The binder covers a patch of β-strands and adjoining loops on a DUF3168 domain-containing protein from Sphingobium. Aromatic and aliphatic side chains lie on this surface alongside charged groups and accessible backbone.

Target sequence: MIHHAAPIGRPGPGLPARRSADPLPQLLRQLAARAGDACLFDHVASRPWCSAMFQGRRHAITLRLEGADTGARADALTTGLPDMEWSLSGHFVADMVVDERLDRADGVTLILSALTIEDW

Starting binder, a nanobody (VHH): QVKLQQSGGGLVQPGGSLRLSCAASESVSGLQIEGWYRQAPGNQRELVATIIKGDRTRYADSVKGRFTISRDNAKNTVYLQMNNLEPGDTAVYYCNLEQISRHPPDPDYWGQGTQVTVSS

Backbone model:
Amino acid sequence: MIHHAAPIGRPGPGLPARRSADPLPQLLRQLAARAGDACLFDHVASRPWCSAMFQGRRHAITLRLEGADTGARADALTTGLPDMEWSLSGHFVADMVVDERLDRADGVTLILSALTIEDW
Amino acid sequence: QVKLQQSGGGLVQPGGSLRLSCAASESVSGLQIEGWYRQAPGNQRELVATIIKGDRTRYADSVKGRFTISRDNAKNTVYLQMNNLEPGDTAVYYCNLEQISRHPPDPDYWGQGTQVTVSS
């Protein structure tokens, strides 16, 4: 049983020894902040990824912009996306790209791929 | 197909320095992880150092503080600066470039190998 208020130094069962916070909620909060008003996440998925000395997760994120100025907001969100800086606790964003952009009468949908890597 | 050309090895006395170079014949698209491996006679190939996104590095414990991996994006070249060399660093050194694709498998490429000999 995991305690709601676990003490410091948790040798308890069921938790890994690693202290990585889940990077996905952190990333979604920053995406929503950049997207402005009327932002919805239609689909979010993560899967493990690793290499010889790095481990992390790949994320597939479908973001929908509704309301005013969705084209301009999509432009602002995606311009320079692979080079943007992200502030994640315990992780860094190694890759962030727009896979697809769908402009519709009622808004813009962005399909994004991200790779987050555990920071040591 | 990408080819990796290595240079910079040789014979050096203990305490000396060498810089290895690994030049790619063309840019690869997307995210890449580059690394240096070494193999001494009778041993398995072991990871020495890796770099991702041009600025995040990891090192084997045996070389930390003595070796530095770096990348020159304009030249498509990765370097291994080896300082304070010890006889135990004697090996054939191989560079590796792994192209991170959205769908496995991730293709990788290897250099031809460069002999480093640390001997008095």

All structures and binding effects described here are computed estimates that only experiments could confirm. Residues are numbered sequentially along each chain, without an antibody numbering scheme. Every swap is in the binder, and each variant is built on and compared with the running best, initially the starting nanobody.

The first variant changes lysine 53 to valine and arginine 56 to phenylalanine, both in CDR2, and is predicted to impair binding. Lys53 originally hydrogen-bonds to the backbone of target Val93 and rests on target Ala94, while Arg56 lies against target Phe92 and forms a salt bridge with target Asp119. Neither replacement can supply those polar bonds, which may explain why no reliable pose emerges.

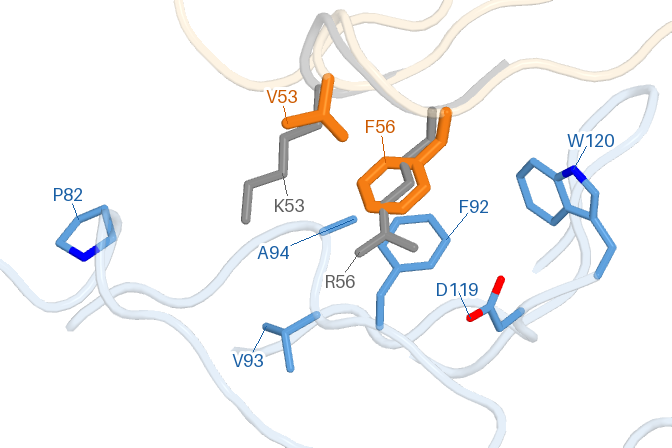
Lysine 53 to valine and arginine 56 to phenylalanine near target Phe92, Val93, Ala94 and Asp119, with old side chains in gray, new ones in orange and target residues in blue. Dashes in these pictures mark polar contacts in a single prediction; the description keeps to bonds found in a majority of the models.

Changing leucine 31 to isoleucine in CDR1 and isoleucine 100 to leucine in CDR3 leaves the modelled interaction about the same. Residue 31 trades contact with target Ala94 for target Asp95. Residue 100, which only grazed target Trp49 and Arg58, now packs against the tryptophan. Both swaps preserve size and hydrophobicity, consistent with a neutral result.

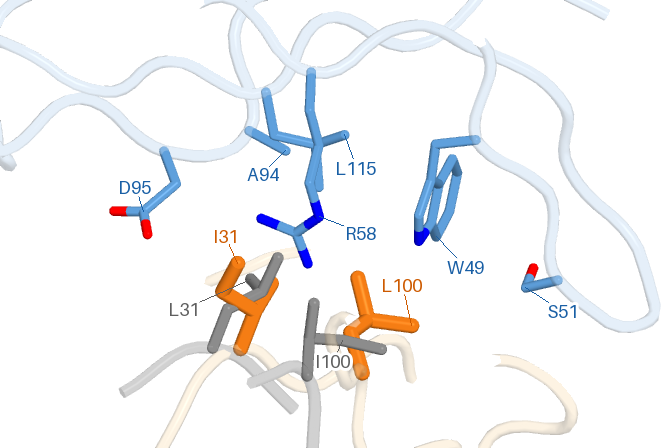
Leucine 31 to isoleucine and isoleucine 100 to leucine, with target Trp49, Arg58, Ala94 and Asp95.

Serine 101 to proline, in CDR3, makes no appreciable difference in silico. The hydrogen bond to target Arg58 comes from the binder's backbone and survives the swap, so the serine hydroxyl appears dispensable.

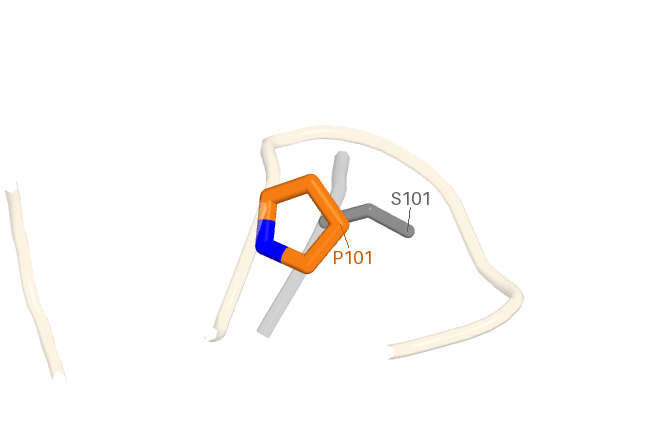
Serine 101 to proline, with no target residue near enough to be drawn.

A variant combining leucine 31 to tyrosine with threonine 50 to lysine is disfavored by the calculation. Leu31 sits on target Ala94, and Thr50, in CDR2, on target Met53 and Phe54. The variant cannot be placed with confidence. A bulky ring at the first site or a long, charged chain against the hydrophobic second site could be responsible.

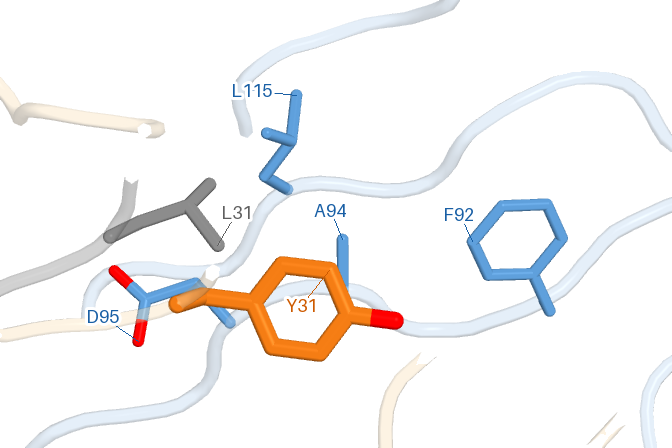
Leucine 31 to tyrosine, with target Phe92, Ala94, Asp95 and Leu115.

Leucine 31 to tyrosine, paired this time with arginine 102 to tyrosine in CDR3, underperforms in silico. The original side chains contact target Ala94 and Val97, respectively, and the variant has no dependable pose. Tyr31 is shared with the previous variant and is therefore a suspect, although neither variant tests it alone.

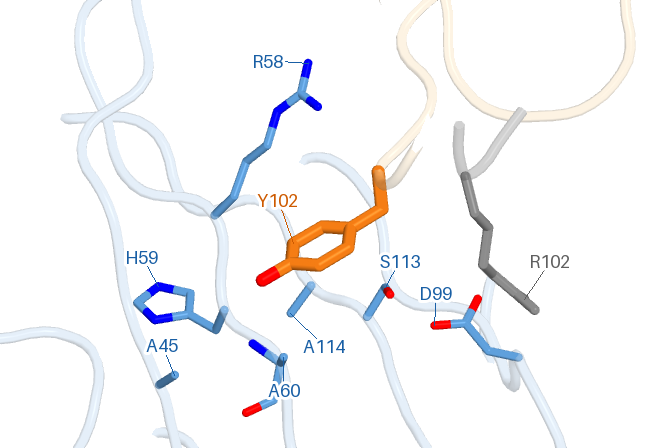
Arginine 102 to tyrosine, with target Arg58, Asp99 and Ser113.

With tyrosine 59 to serine in CDR2 and isoleucine 100 to methionine, predicted binding is essentially unchanged. Residue 59 only brushes target Met53 before and after, so its ring seems to add little. Met100 settles against target Trp49, as leucine did, without evident benefit.

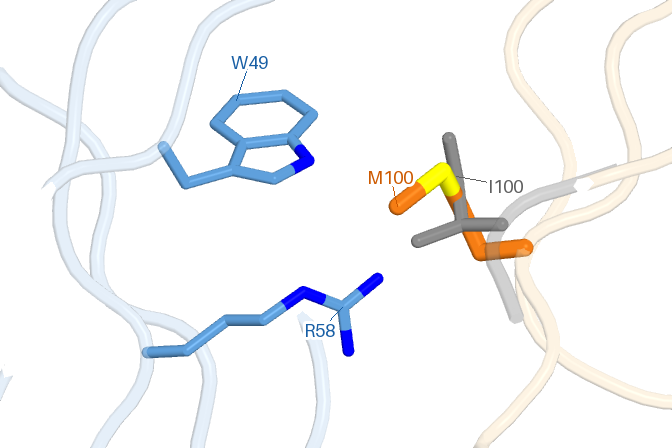
Isoleucine 100 to methionine, with target Trp49 and Arg58.

The modelled interaction gets weaker with lysine 53 to isoleucine and arginine 56 to isoleucine. No trustworthy pose remains. As in the first variant, hydrophobic side chains replace the groups that bond to the target's Val93 backbone and Asp119 carboxylate, suggesting that at least one of these positions needs a long, basic residue.

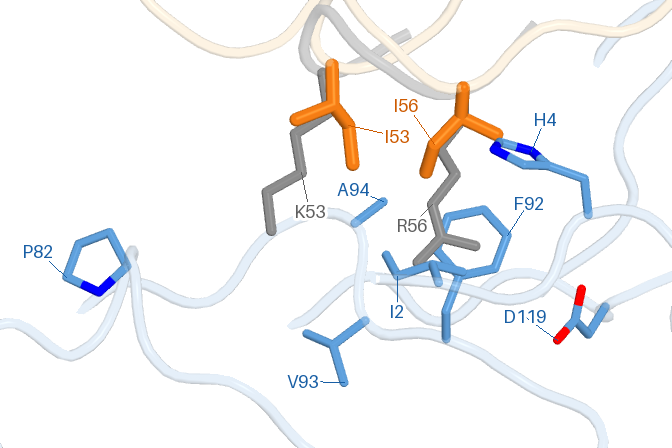
Lysine 53 to isoleucine and arginine 56 to isoleucine, with target Phe92, Val93, Ala94 and Asp119.

Leucine 31 to methionine performs on a par with the running best in silico. The flexible chain keeps the contact with target Ala94 and also reaches target Asp95. This site appears to accept several nonaromatic hydrophobic side chains about equally.

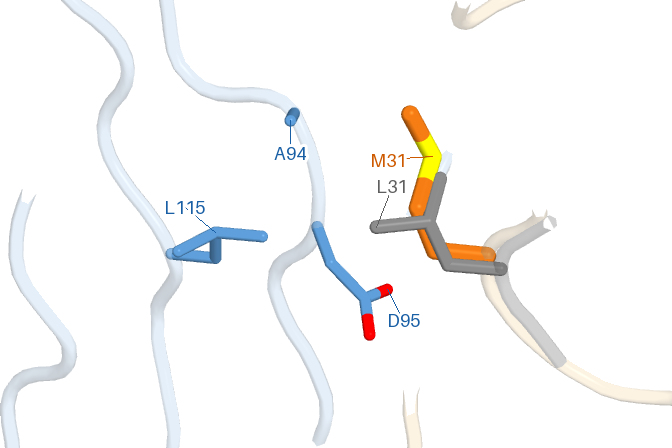
Leucine 31 to methionine, with target Ala94, Asp95 and Leu115.

Arginine 56 to isoleucine together with arginine 58 to isoleucine is predicted to impair binding. Binder Arg58, also in CDR2, lies across target Met53, Phe54 and Trp120 and hydrogen-bonds to the backbone of target Glu118. Arginine can pack with its long stem while donating hydrogen bonds at its tip, whereas isoleucine offers only a shorter hydrophobic surface. The Arg56 salt bridge to target Asp119 is also forfeited, and the pose becomes uncertain.

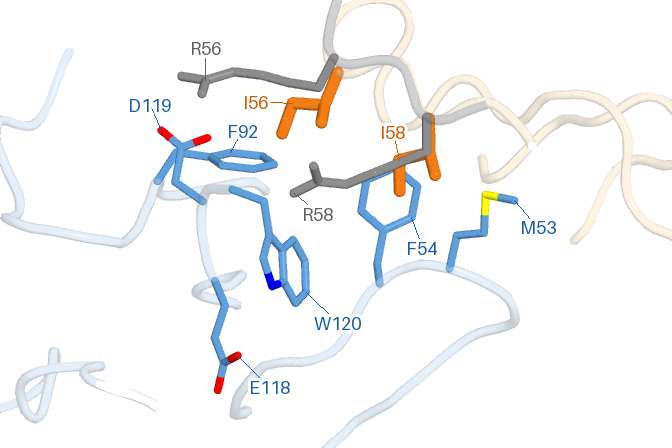
Arginine 56 to isoleucine and arginine 58 to isoleucine, overlaid on the earlier pose, with target Met53, Phe54, Phe92, Glu118, Asp119 and Trp120.

The calculation is indifferent to glutamate 98 to serine in CDR3. Glu98 only skims target Ser51, and the serine skims target Ser51 and Ala52. The pose nevertheless shifts: binder Tyr37 meets target Met53, and binder Leu47 and Thr50 meet target Trp120. In exchange, binder Ile52 leaves target Phe54, Lys53 loses its backbone bond and Arg56 leaves target Phe92. These gains and losses may cancel.

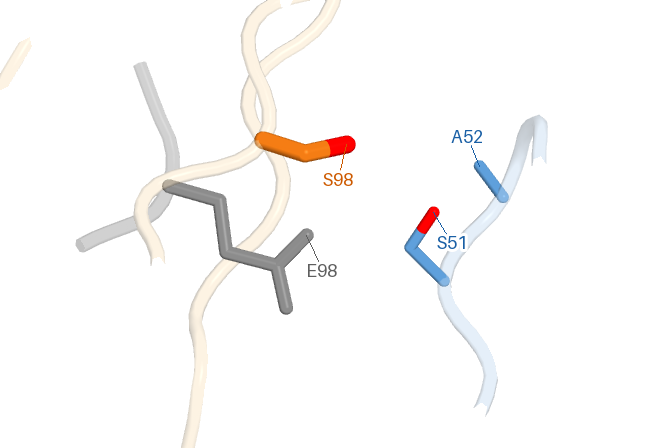
Glutamate 98 to serine, with target Ser51 and Ala52.

Arginine 58 to leucine with isoleucine 100 to leucine is disfavored by the calculation. No convincing pose is found. Because Leu100 was tolerated in an earlier pair, the likelier cause is the loss of binder Arg58, with its bond to the target's Glu118 backbone and its reach across target Met53, Phe54 and Trp120.

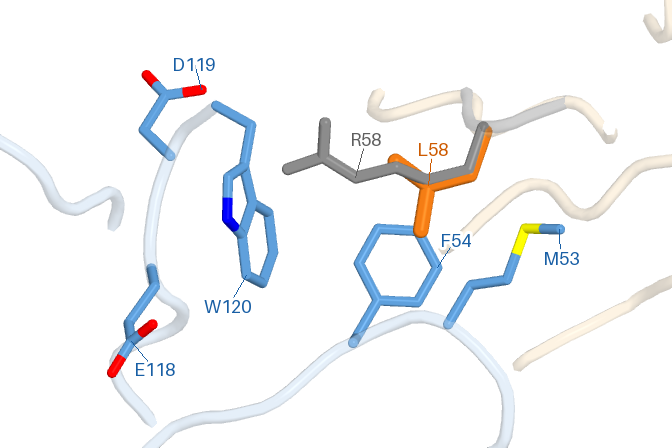
Arginine 58 to leucine, overlaid on the earlier pose, with target Met53, Phe54, Glu118 and Trp120.

Lysine 53 to arginine is predicted to improve binding. It becomes part of the running best, which until now has been the starting design. The arginine gives up the bond to the target's Val93 backbone and only lightly touches target Pro82, Ala94 and Asp95, so its own contacts do not explain the gain. The pose shifts, bringing binder Tyr37 onto target Met53 and moving framework Leu47 from there to target Phe54 and Trp120. Binder Ile52 and Arg56 lose their packing on target Phe54 and Phe92, respectively.

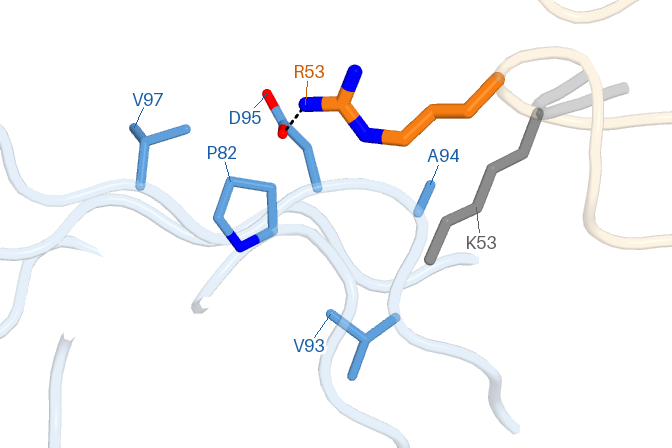
Lysine 53 to arginine, with target Pro82, Val93, Ala94 and Asp95.

On this background, isoleucine 100 to valine underperforms in silico. Both side chains pack on target Trp49, but other CDR3 contacts change. Binder Glu98 loses a bond to the target's Ala52 backbone and its packing on target Met53, and binder Asp108 leaves target Ala52. A new salt bridge from binder Asp106 to target Arg58 apparently does not compensate.

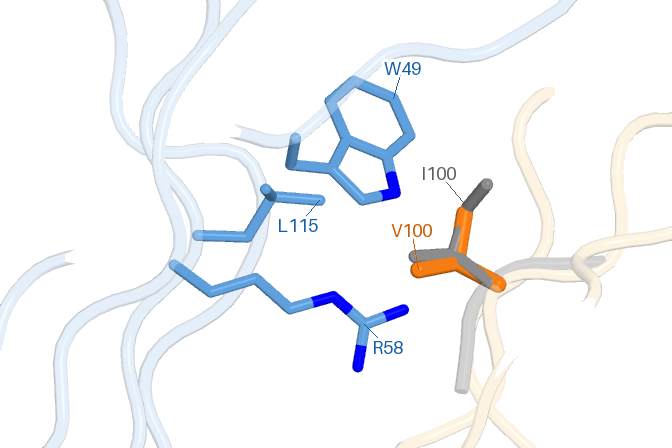
Isoleucine 100 to valine, with the previous binder overlaid on the new pose beside target Trp49, Arg58 and Leu115.

Isoleucine 100 to methionine, now alone, makes the modelled interaction weaker. Contact with target Trp49 persists and the Asp106 salt bridge appears again, while binder Arg56 loses a hydrogen bond to the backbone of target Met84. Methionine was tolerated in an earlier pair, so the preference for isoleucine may depend on the shifted pose.

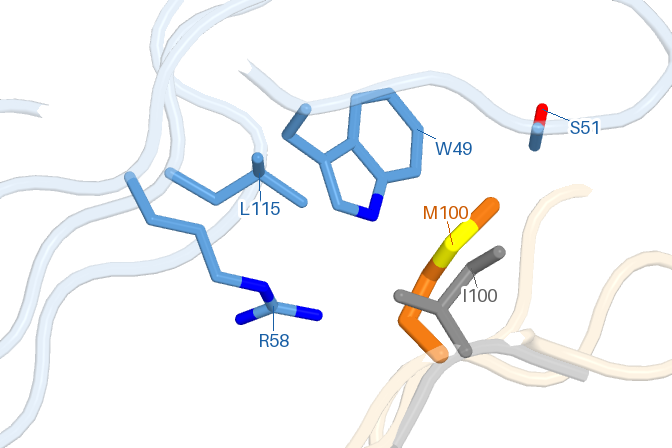
Isoleucine 100 to methionine, with target Trp49, Ser51, Arg58 and Leu115.

The calculation disfavors tyrosine 59 to lysine combined with arginine 102 to isoleucine. Residue 59 stays in marginal contact with target Trp120. Arg102, however, forms a salt bridge with target Asp99 in the running best, and isoleucine makes no lasting contact in its place. Binder Leu47 also leaves target Phe54, and binder Asp108 leaves target Ala52. The lost charge pair is a plausible cause, though the swaps are not separated.

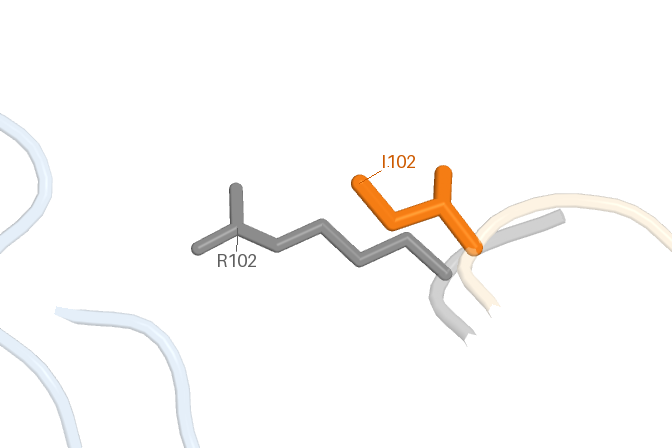
Arginine 102 to isoleucine, with the previous binder overlaid on the new pose and no target residue within drawing range.

Glutamate 98 to asparagine with isoleucine 100 to leucine is predicted to impair binding. In the current pose, Glu98 hydrogen-bonds to target Ser51 and the backbone of target Ala52 and Met53, and packs on target Met53 and Phe54, while Ile100 rests on target Trp49. The variant yields no reliable pose. Asparagine may be too short for this network, which was absent when serine was tolerated here, but Leu100 could also contribute.

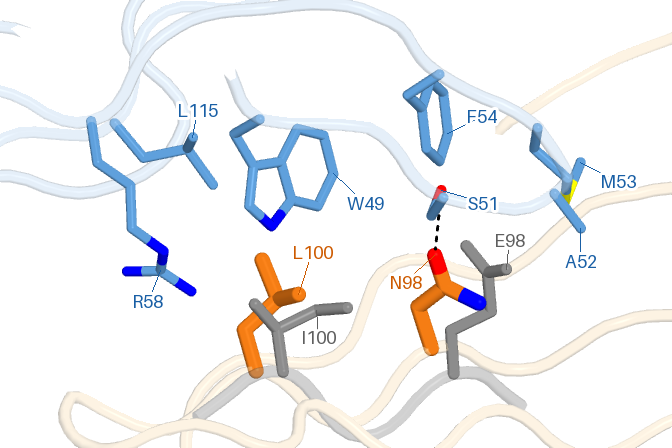
Glutamate 98 to asparagine and isoleucine 100 to leucine, with target Trp49, Ser51, Ala52, Met53 and Phe54.

Threonine 50 to serine with tyrosine 59 to arginine outperforms the running best in silico. Both swaps are carried forward. The smaller Ser50 keeps contact with target Phe54 but releases target Trp120, and residue 59 moves from grazing target Trp120 to grazing target Met53. The pose shifts again: binder Ile33 packs on target Trp49, Leu47 exchanges target Phe54 and Trp120 for target Ala52 and Met53, and Tyr37 leaves target Met53. Removing a methyl group may allow this reseating, but neither swap can be credited alone.

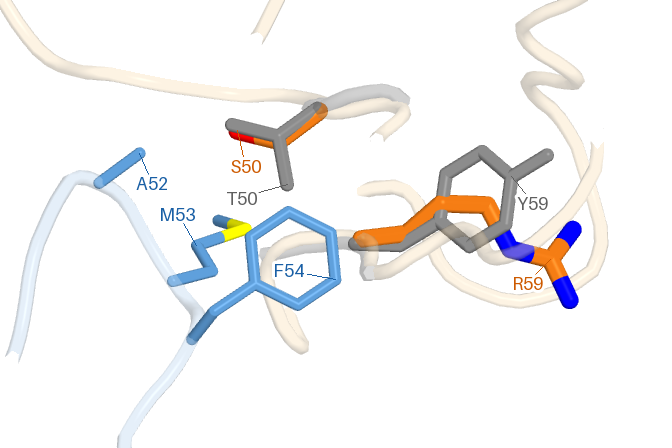
Threonine 50 to serine and tyrosine 59 to arginine, with the previous binder overlaid on the new pose beside target Ala52, Met53 and Phe54.

With glycine 54 to phenylalanine in CDR2 and aspartate 106 to glutamate in CDR3, the modelled interaction gets much stronger. This variant becomes the running best. Glycine made no steady contact, whereas the new ring packs on target Phe92. Neighboring binder Arg53 exchanges packing on target Ala94 for a salt bridge with target Asp95. Residue 106 has no persistent target contact in either form, so aromatic packing beside a new charge pair is the likelier explanation, although the phenylalanine is not tested alone.

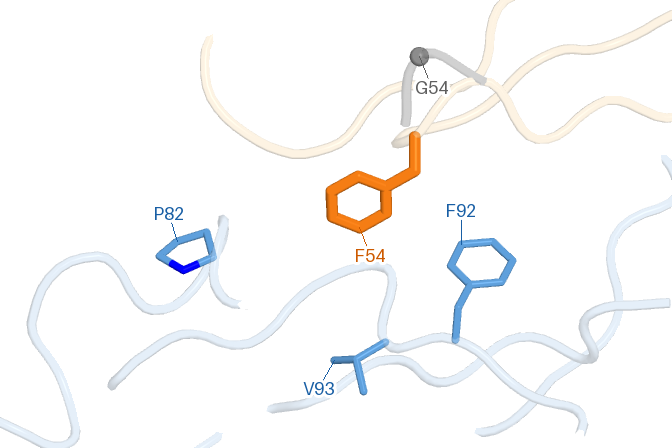
Glycine 54 to phenylalanine, with the previous binder overlaid on the new pose beside target Pro82, Phe92 and Val93.

Glutamine 32 to asparagine, in CDR1, leaves predicted binding about where it is. Neither amide engages the target steadily, so shortening the side chain changes little, and the swap is not kept.

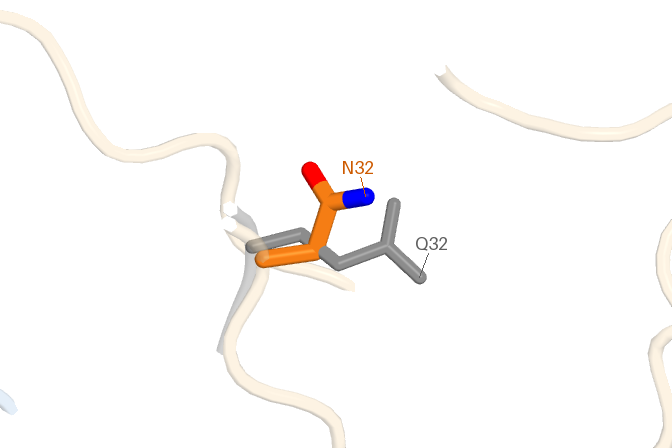
Glutamine 32 to asparagine, with no target residue close enough to appear.

The best design overall carries threonine 50 to serine, lysine 53 to arginine, glycine 54 to phenylalanine, tyrosine 59 to arginine and aspartate 106 to glutamate. It far outperforms the starting nanobody in silico, and its interface is modelled with confidence.

Final sequence: QVKLQQSGGGLVQPGGSLRLSCAASESVSGLQIEGWYRQAPGNQRELVASIIRFDRTRRADSVKGRFTISRDNAKNTVYLQMNNLEPGDTAVYYCNLEQISRHPPEPDYWGQGTQVTVSS

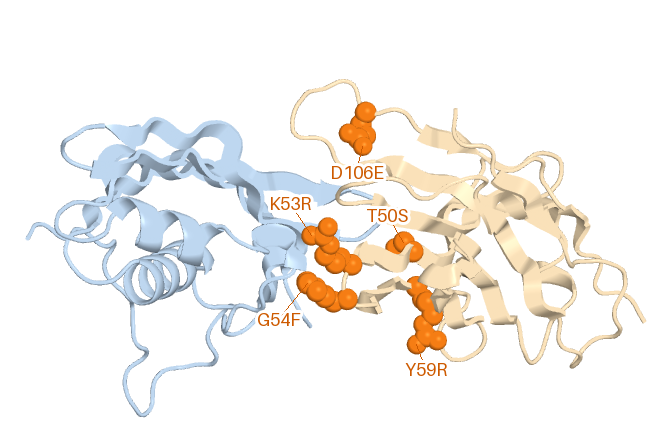
The whole final complex, with the target in pale blue, the binder in pale orange and side chains that differ from the start as orange spheres.

Against this target, the predictions favor a CDR2 that combines hydrophobic packing with long, basic side chains. Binder Ile52, Phe54 and Arg56 gather on target Phe92, with the aromatic ring at 54 accompanying the large predicted gain. Arginines pair with the target's acids: binder Arg53 with Asp95, Arg56 with Asp119 and, from CDR3, Arg102 with Asp99. Binder Arg58 covers target Met53, Phe54 and Trp120 while bonding to the backbone of target Met53 and Glu118.

Around target Trp49 and the adjacent loop, the models favor aliphatic residues at binder positions 33, 47 and 100, with isoleucine preferred at 100 once Arg53 is present. A small serine at binder position 50 bonds to the target's Ala52 backbone, and binder Glu98 bonds to target Ser51. Binder positions 32 and 101 tolerate the swaps tried, and 31 accepts leucine, isoleucine or methionine. The calculations argue against hydrophobic replacements for the basic residues at binder positions 53, 56, 58 and 102, and against tyrosine at 31, lysine at 50 and asparagine at 98, though each of these warnings rests on paired swaps.